Designing a minibinder against a YgiT-type zinc finger protein

The target is a YgiT-type zinc finger domain-containing protein from Actinomycetota.

Target sequence: MCPQCAAPLAPAPAPGDECTVGTVAAVVEQRPRWRCRHGHDAGPVLTAARVHDEVVALVAMARRRRLRGDDRCANCGAALTMPARRTVWPLTLTDPDGTVAVTLTLDLPATRCPDCGRDQVPARSVDDVLTTTERLFADG

Starting binder: MLREYESSLEYGGYIYHYKVKEYESADPNILTYVGSVYREDDPDDPPLFPFRMKTEDLSEEEVLKRAAEEIIEILEEDQ

Folding the sequences together gives this model.
């Protein structure tokens, strides 16, 4: 409910944005705002904290460079010998109630694990994803 | 990112440097951390490790102690 007037809130569209950090290019298609019928702005539908929760989950998909050696799949441990390639990775961001779904598109390097098929992303690129999302959602 | 800490530790005759970034979570009772660690003589593409802690008056020392525990688990697993 609107904190100013108690009227119901609805998502209103607002422009997306794009950001490039290191090897990661990020595009969010829109950044909707909560608005009541009186036009009061009640903040972002997708908060920075909510976005961080989704993006931090990607750390589990960061390829494991073993501290003493080679690159391994974070999921199954298989050796990663193929070079990384540009990979486009769409993430669906939702508010907790599922009212809005917004696509965050990440273009980043990844190697597909030969055994489990999961994309494995260099740790530096995962860190760059965290930075791009901080920039894209800084006003949230 | 709310805060960032860094430190080092010694394990198995090597020195490891690590950094920990603190983030808000949608759960107000939790803080989420992303650490990175590298051996002093191998700084390239340092692996990341996440962990979560309940919100309270967390000191830098408490966060760095927990991060060091996560790193030691990684090192023992890599054996």
């Amino acid at each position: 409910m609107c904190p100013q007037c108690a009227a119901p809130l609805a998502p209103a569209p607002a422009p997306g944005d794009e950001c490039t950090v290191g090897t990661v290019a990020a595009v969010v298609e829109q950044r909707p705002r909560w608005r009541c019928r009186h036009g009061h702005d009640a903040g972002p539908v997708l908060t920075a904290a909510r976005v961080h929760d989704e993006v931090v989950a990607l750390v589990a998909m960061a390829r494991r460079r073993r501290l003493r050696g080679d690159d391994r799949c974070a999921n199954c441990g298989a050796a990663l010998t193929m070079p990384a390639r540009r990979t486009v990775w769409p993430l669906t961001l939702t508010d907790p109630d599922g009212t809005v779904a917004v696509t965050l598109t990440l273009d980043l390097p990844a190697t597909r694990c030969p055994d489990c098929g999961r994309d494995q992303v260099p740790a530096r690129s995962v860190d760059d994803v965290l930075t791009t999302t901080e920039r894209l959602f800084a006003d949230g | 990112m709310l805060r960032e800490y860094e430190s080092s530790l010694e394990y198995g005759g090597y020195i490891y440097h690590y950094k920990v970034k603190e983030y808000e979570s949608a759960d107000p009772n939790i803080l989420t951390y992303v650490g990175s660690v590298y051996r002093e003589d191998d700084p390239d593409d340092p692996p990341l490790f996440p962990f979560r802690m309940k919100t309270e008056d967390l000191s830098e020392e408490e966060v760095l102690k927990r991060a060091a525990e996560e790193i030691i688990e990684i090192l023992e697993e890599d054996q």

Every structure and binding outcome here is a computed prediction, with no affinity measurements behind it.

What happens if two binder loop positions change together, as D45W and Q79S? The variant is predicted to be damaging. D45 hydrogen-bonds to the backbone of target R124, while Q79 has no steady partner. Losing that bond may matter, but the variant cannot be placed reliably, so its new contacts are unknown.

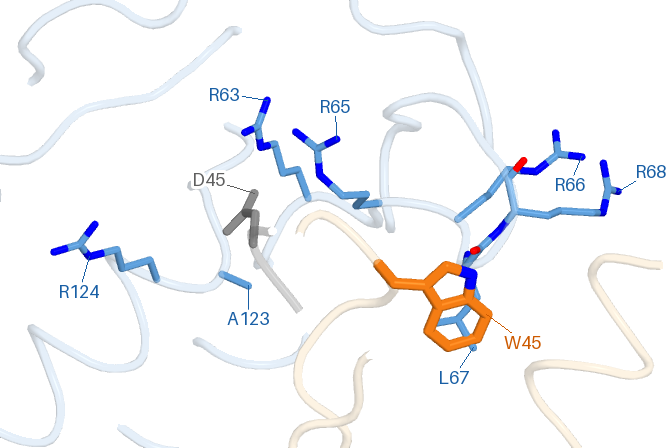
D45W overlaid on the earlier pose near target R63, R65 and R124, with the old side chain gray, the new one orange and target residues blue. Here and below, any dashes link polar atoms that lie close in one sampled model; the discussion ignores those that don't recur across predictions.

How about Y23K in the second strand and D78Y in the helix? These mutations are predicted to be severely damaging. Y23 rests against target H52 and E134, and D78 lies against target R66 while hydrogen-bonding to the L67 backbone. Removing an aromatic ring and an acid beside an arginine could both be costly, though the resulting pose is uncertain.

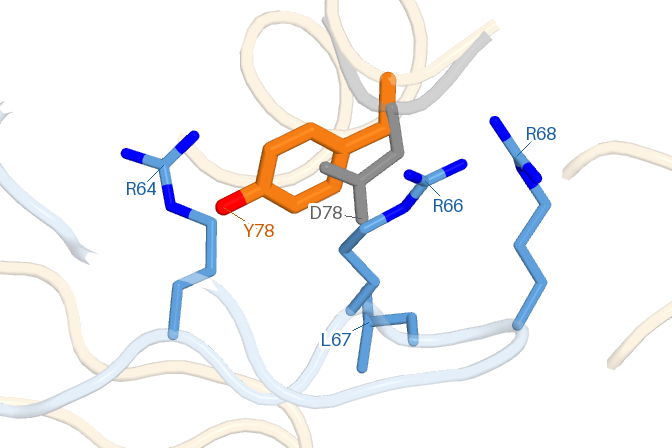
D78Y overlaid on the earlier pose beside target R64, R66 and L67.

Does D45Y with Q79K fare differently? The prediction is heavy damage, with no dependable pose. Tyrosine removes the negative charge near target R124, and lysine adds a positive one, plausibly a poor exchange against an arginine-rich surface.

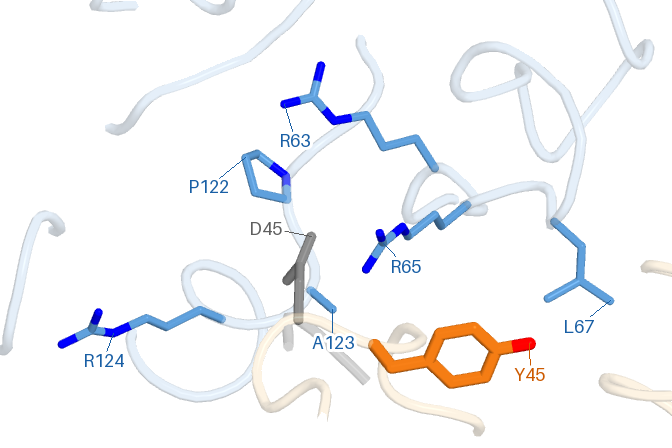
D45Y with target R63, R65 and R124.

What of A26P, in a loop, together with D78G? This pair is predicted to be very damaging, and its placement is unclear. A26 touches target R50 and hydrogen-bonds through its backbone to target D53. Proline has no backbone NH to donate, while glycine removes the side chain that meets target R66, so either could be responsible.

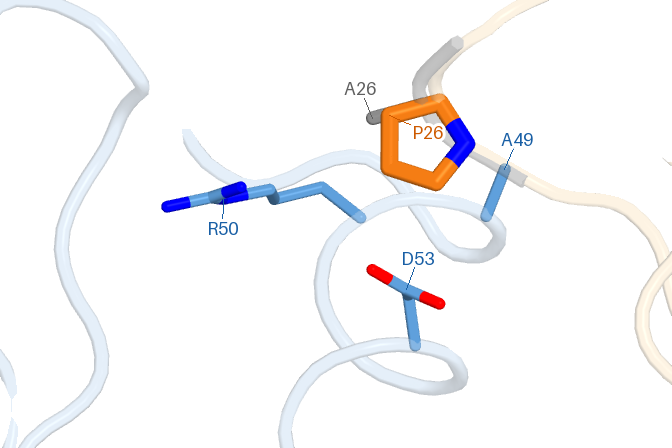
A26P with target A49, R50 and D53.

And if the mutations are E24K and D78E? They are predicted to be tolerated, with no real gain, so the starting design remains the baseline. Loop position 24 only grazes target A49, H52 and D53 with either charge. E78 keeps the old contacts, leans on target L67 and adds a hydrogen bond to the target R68 backbone, while binder L75 also reaches R68. An acid seems to suit position 78 at either length.

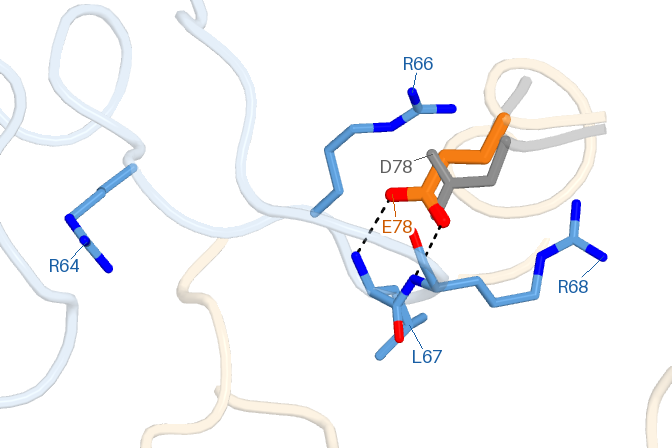
D78E among target R64, R66, L67 and R68.

What do S36F and L48V do in the third and fourth strands? The variant is predicted to be advantageous and becomes the baseline. S36 had no steady contact, whereas F36 lies against target D127. V48 retains leucine's contacts with target A123 and V126 and adds V59. Binder Y23 also gains target L130, and binder P47 gains target R65. Broader nonpolar coverage may explain the benefit, but neither mutation can claim it alone.

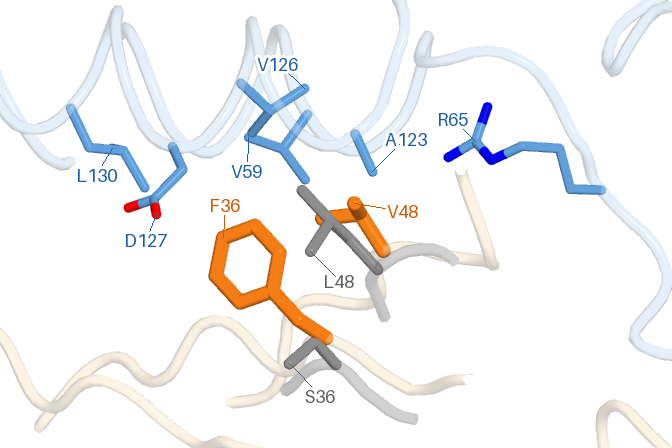
L48V and S36F with target V59, A123, V126 and D127.

With those two carried forward, can the same strands take V34R and P50Y? Severe damage is predicted, and no reliable pose emerges. In the baseline, V34 sits against target V56 and L130, and P50 against target V59. A long charged side chain and a large ring probably fit this hydrophobic patch poorly.

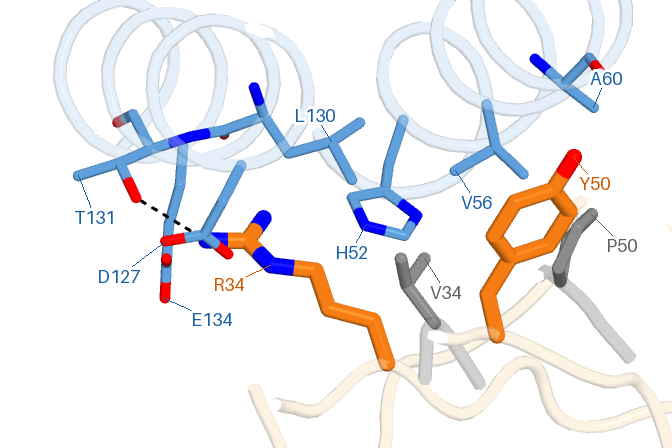
V34R and P50Y with target V56, A60 and L130.

What follows from Y23E with F36L? The combination is predicted to be strongly damaging. Y23 now covers target H52 and L130, and F36 meets target D127. Both flat rings are lost, and glutamate brings charge toward a leucine, which may be why the binder has no clear placement.

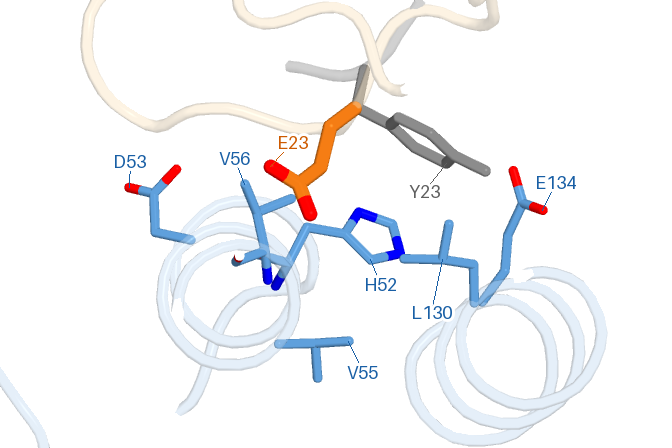
Y23E overlaid on the earlier pose near target H52, L130 and E134.

Is there room for tryptophan in two loops, through S25W and D45W? The result is predicted to be highly damaging, with the pose unresolved. S25 hydrogen-bonds to target D53. In this baseline, D45 forms a salt bridge with target R63 and backbone-mediated hydrogen bonds with target R65 and A123. Bulky rings seem poor substitutes at these polar contacts.

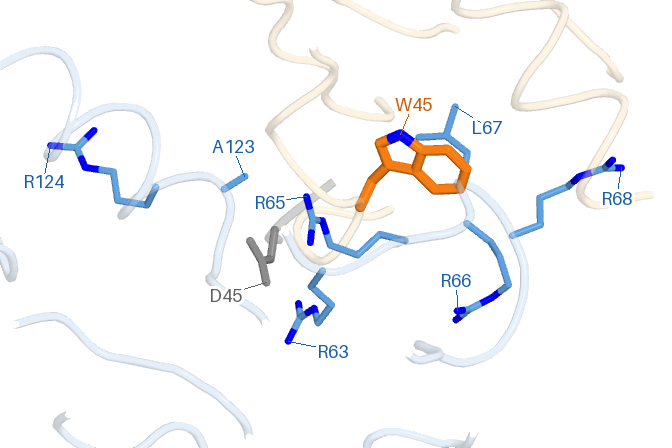
D45W overlaid on the earlier pose near target R63, R65 and A123.

How does A26G with F36N compare? It is predicted to be very damaging and yields no trustworthy pose. Glycine could still make the backbone bond to target D53 but may loosen the loop, while asparagine gives up the ring against target D127.

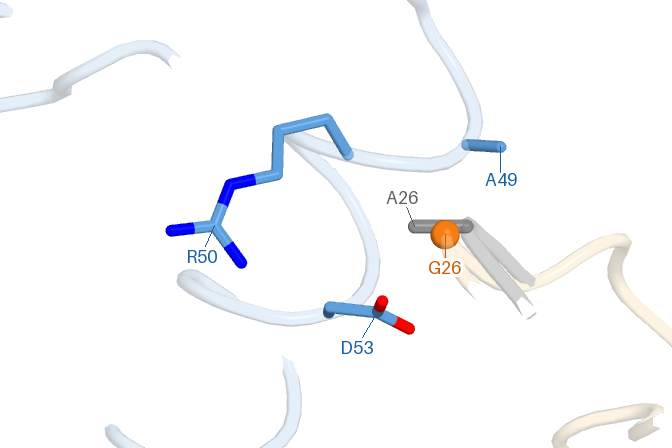
A26G with target A49, R50 and D53.

What about K19H in the second strand, paired with D45S? Heavy damage is predicted. Position 19 has no steady contact either way. S45 merely brushes target R124, losing the R63 salt bridge and both hydrogen bonds. Binder P47 also loses target R65, although F36 gains target V126 and L130. Since serine is small, the likelier problem in this pose is the missing acid rather than bulk.

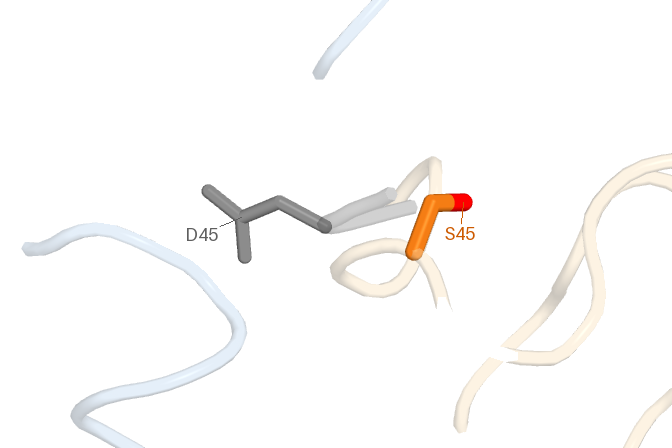
D45S, with the old binder laid onto the new pose and no target residue close enough to draw.

Suppose the mutations are S25F and, in the helix, I71P? They are predicted to be severely damaging, leaving the pose in doubt. Phenylalanine lacks the hydroxyl that bonds to target D53. I71 has no steady target contact, but a proline there could disrupt the binder's own helix.

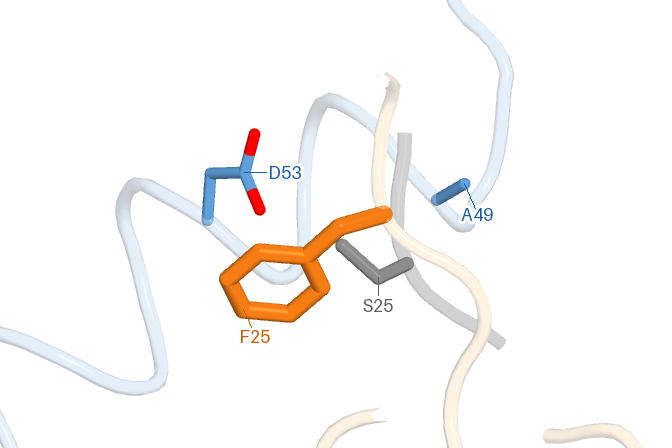
S25F with target A49 and D53.

Where do A26L and P50G lead? This variant is predicted to be strongly damaging and cannot be confidently positioned. Leucine may crowd the backbone bond to target D53, while glycine removes the contact with target V59 and may make the strand too flexible.

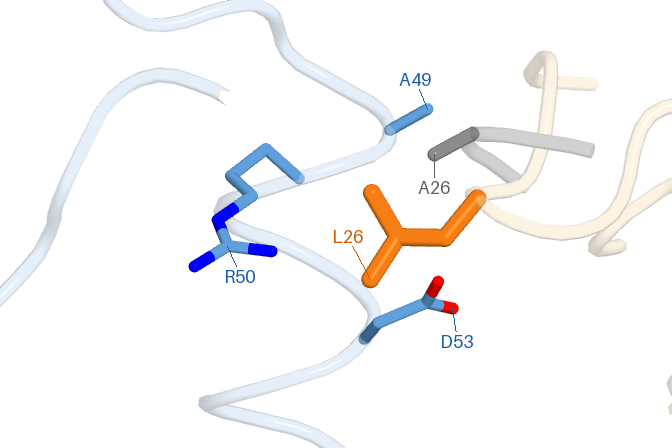
A26L with target A49, R50 and D53.

Can Y23W and S25A stand in for the baseline residues? The prediction is again severe damage, without a settled pose. Tryptophan remains aromatic but may be too large against target H52 and L130. Alanine is small, yet cannot replace serine's hydrogen bond to target D53.

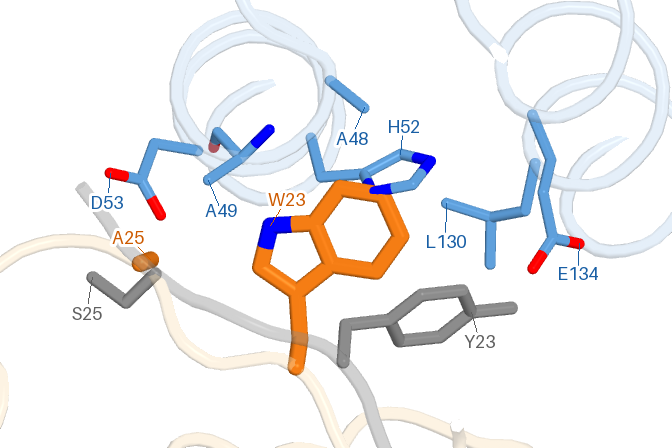
Y23W and S25A overlaid on the earlier pose near target H52, D53 and L130.

What comes of P46S in a loop and E77K in the helix? Both together are predicted to be tolerated, and the baseline stays. P46 only skims target A123, and S46 skims that residue plus R65 and L67. E77 has slight contact with target R64, and K77 puts a like charge beside it, while binder R39 approaches target R68. The contacts do not explain why these repulsions carry no evident cost.

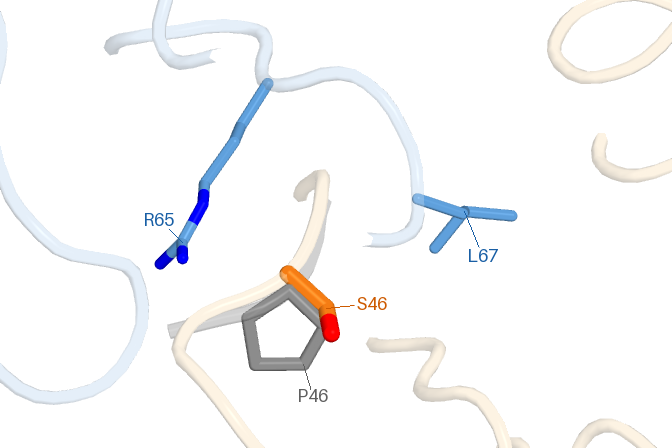
P46S with target R65 and L67.

How does the binder respond to T32S and P50A, in the third and fourth strands? The pair is predicted to be highly advantageous and becomes the baseline. T32 rested on target V56, whereas S32 touches and hydrogen-bonds to target H52. A50 only grazes target V59, A62 and A123, where proline sat firmly against V59.

The pose also shifts. Binder Y14 takes over target L67 from Y16 and V37, V34 gains target V59, F36 gains target V126, and D45 loses its salt bridge to target R63. Slightly smaller side chains may let the sheet settle differently, though the two mutations' contributions cannot be separated.

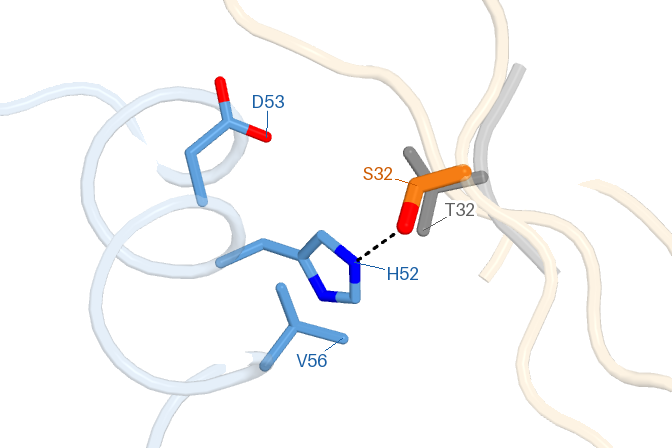
T32S with target H52, D53 and V56.

From this baseline, what is the effect of A26G with the helix mutation I72R? It is predicted to be very damaging, with no reliable placement. Glycine may again loosen the loop that bonds to target D53. I72 has no steady target contact, so any harm from arginine might come through the binder's fold or its added charge.

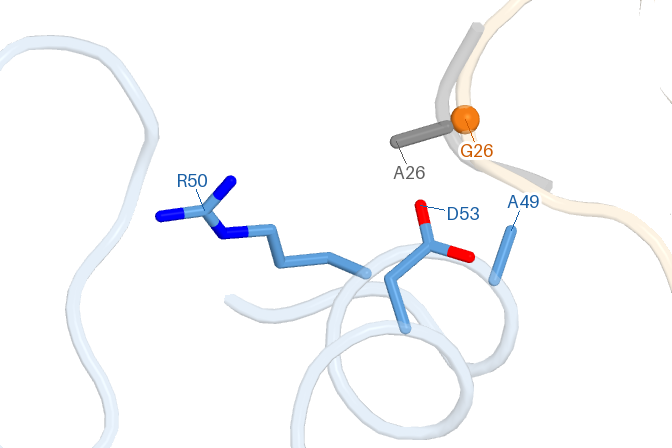
A26G overlaid on the earlier pose near target A49, R50 and D53.

The best design overall carries T32S, S36F, L48V and P50A. It is predicted to bind far better than the start, with a confidently modelled interface.

Final binder: MLREYESSLEYGGYIYHYKVKEYESADPNILSYVGFVYREDDPDDPPVFAFRMKTEDLSEEEVLKRAAEEIIEILEEDQ

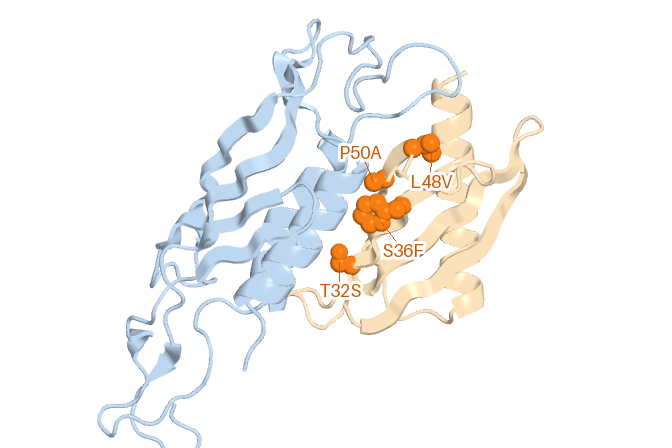
The final complex, with the target pale blue, the binder pale orange and the side chains that differ from the start as orange spheres.

So what does this target want? Along its helices, the predictions favor aromatic and compact nonpolar side chains: binder Y23 against target H52 and L130, V34 against V59 and L130, and F36 against V126 and D127. They also favor precise polar contacts, with binder S25 and the A26 backbone bonding to target D53, S32 to H52, and K21 pairing with D127. At position 50, alanine appears in the best design, while variants with tyrosine or glycine fare badly.

At the target's arginine-rich loop, the final model favors acids and backbone pairing. Binder E77 and D78 form salt bridges with target R64, V48 pairs its backbone with R65, and Y14 covers L67.

The predictions argue against replacing Y23, S25, A26 or F36, putting a charge at 34, or removing the acid at 78. Replacing D45 is also unfavorable before the pose shifts, although it is no longer a main contact afterward. Because every variant changes two residues, these preferences remain inferences from pairs.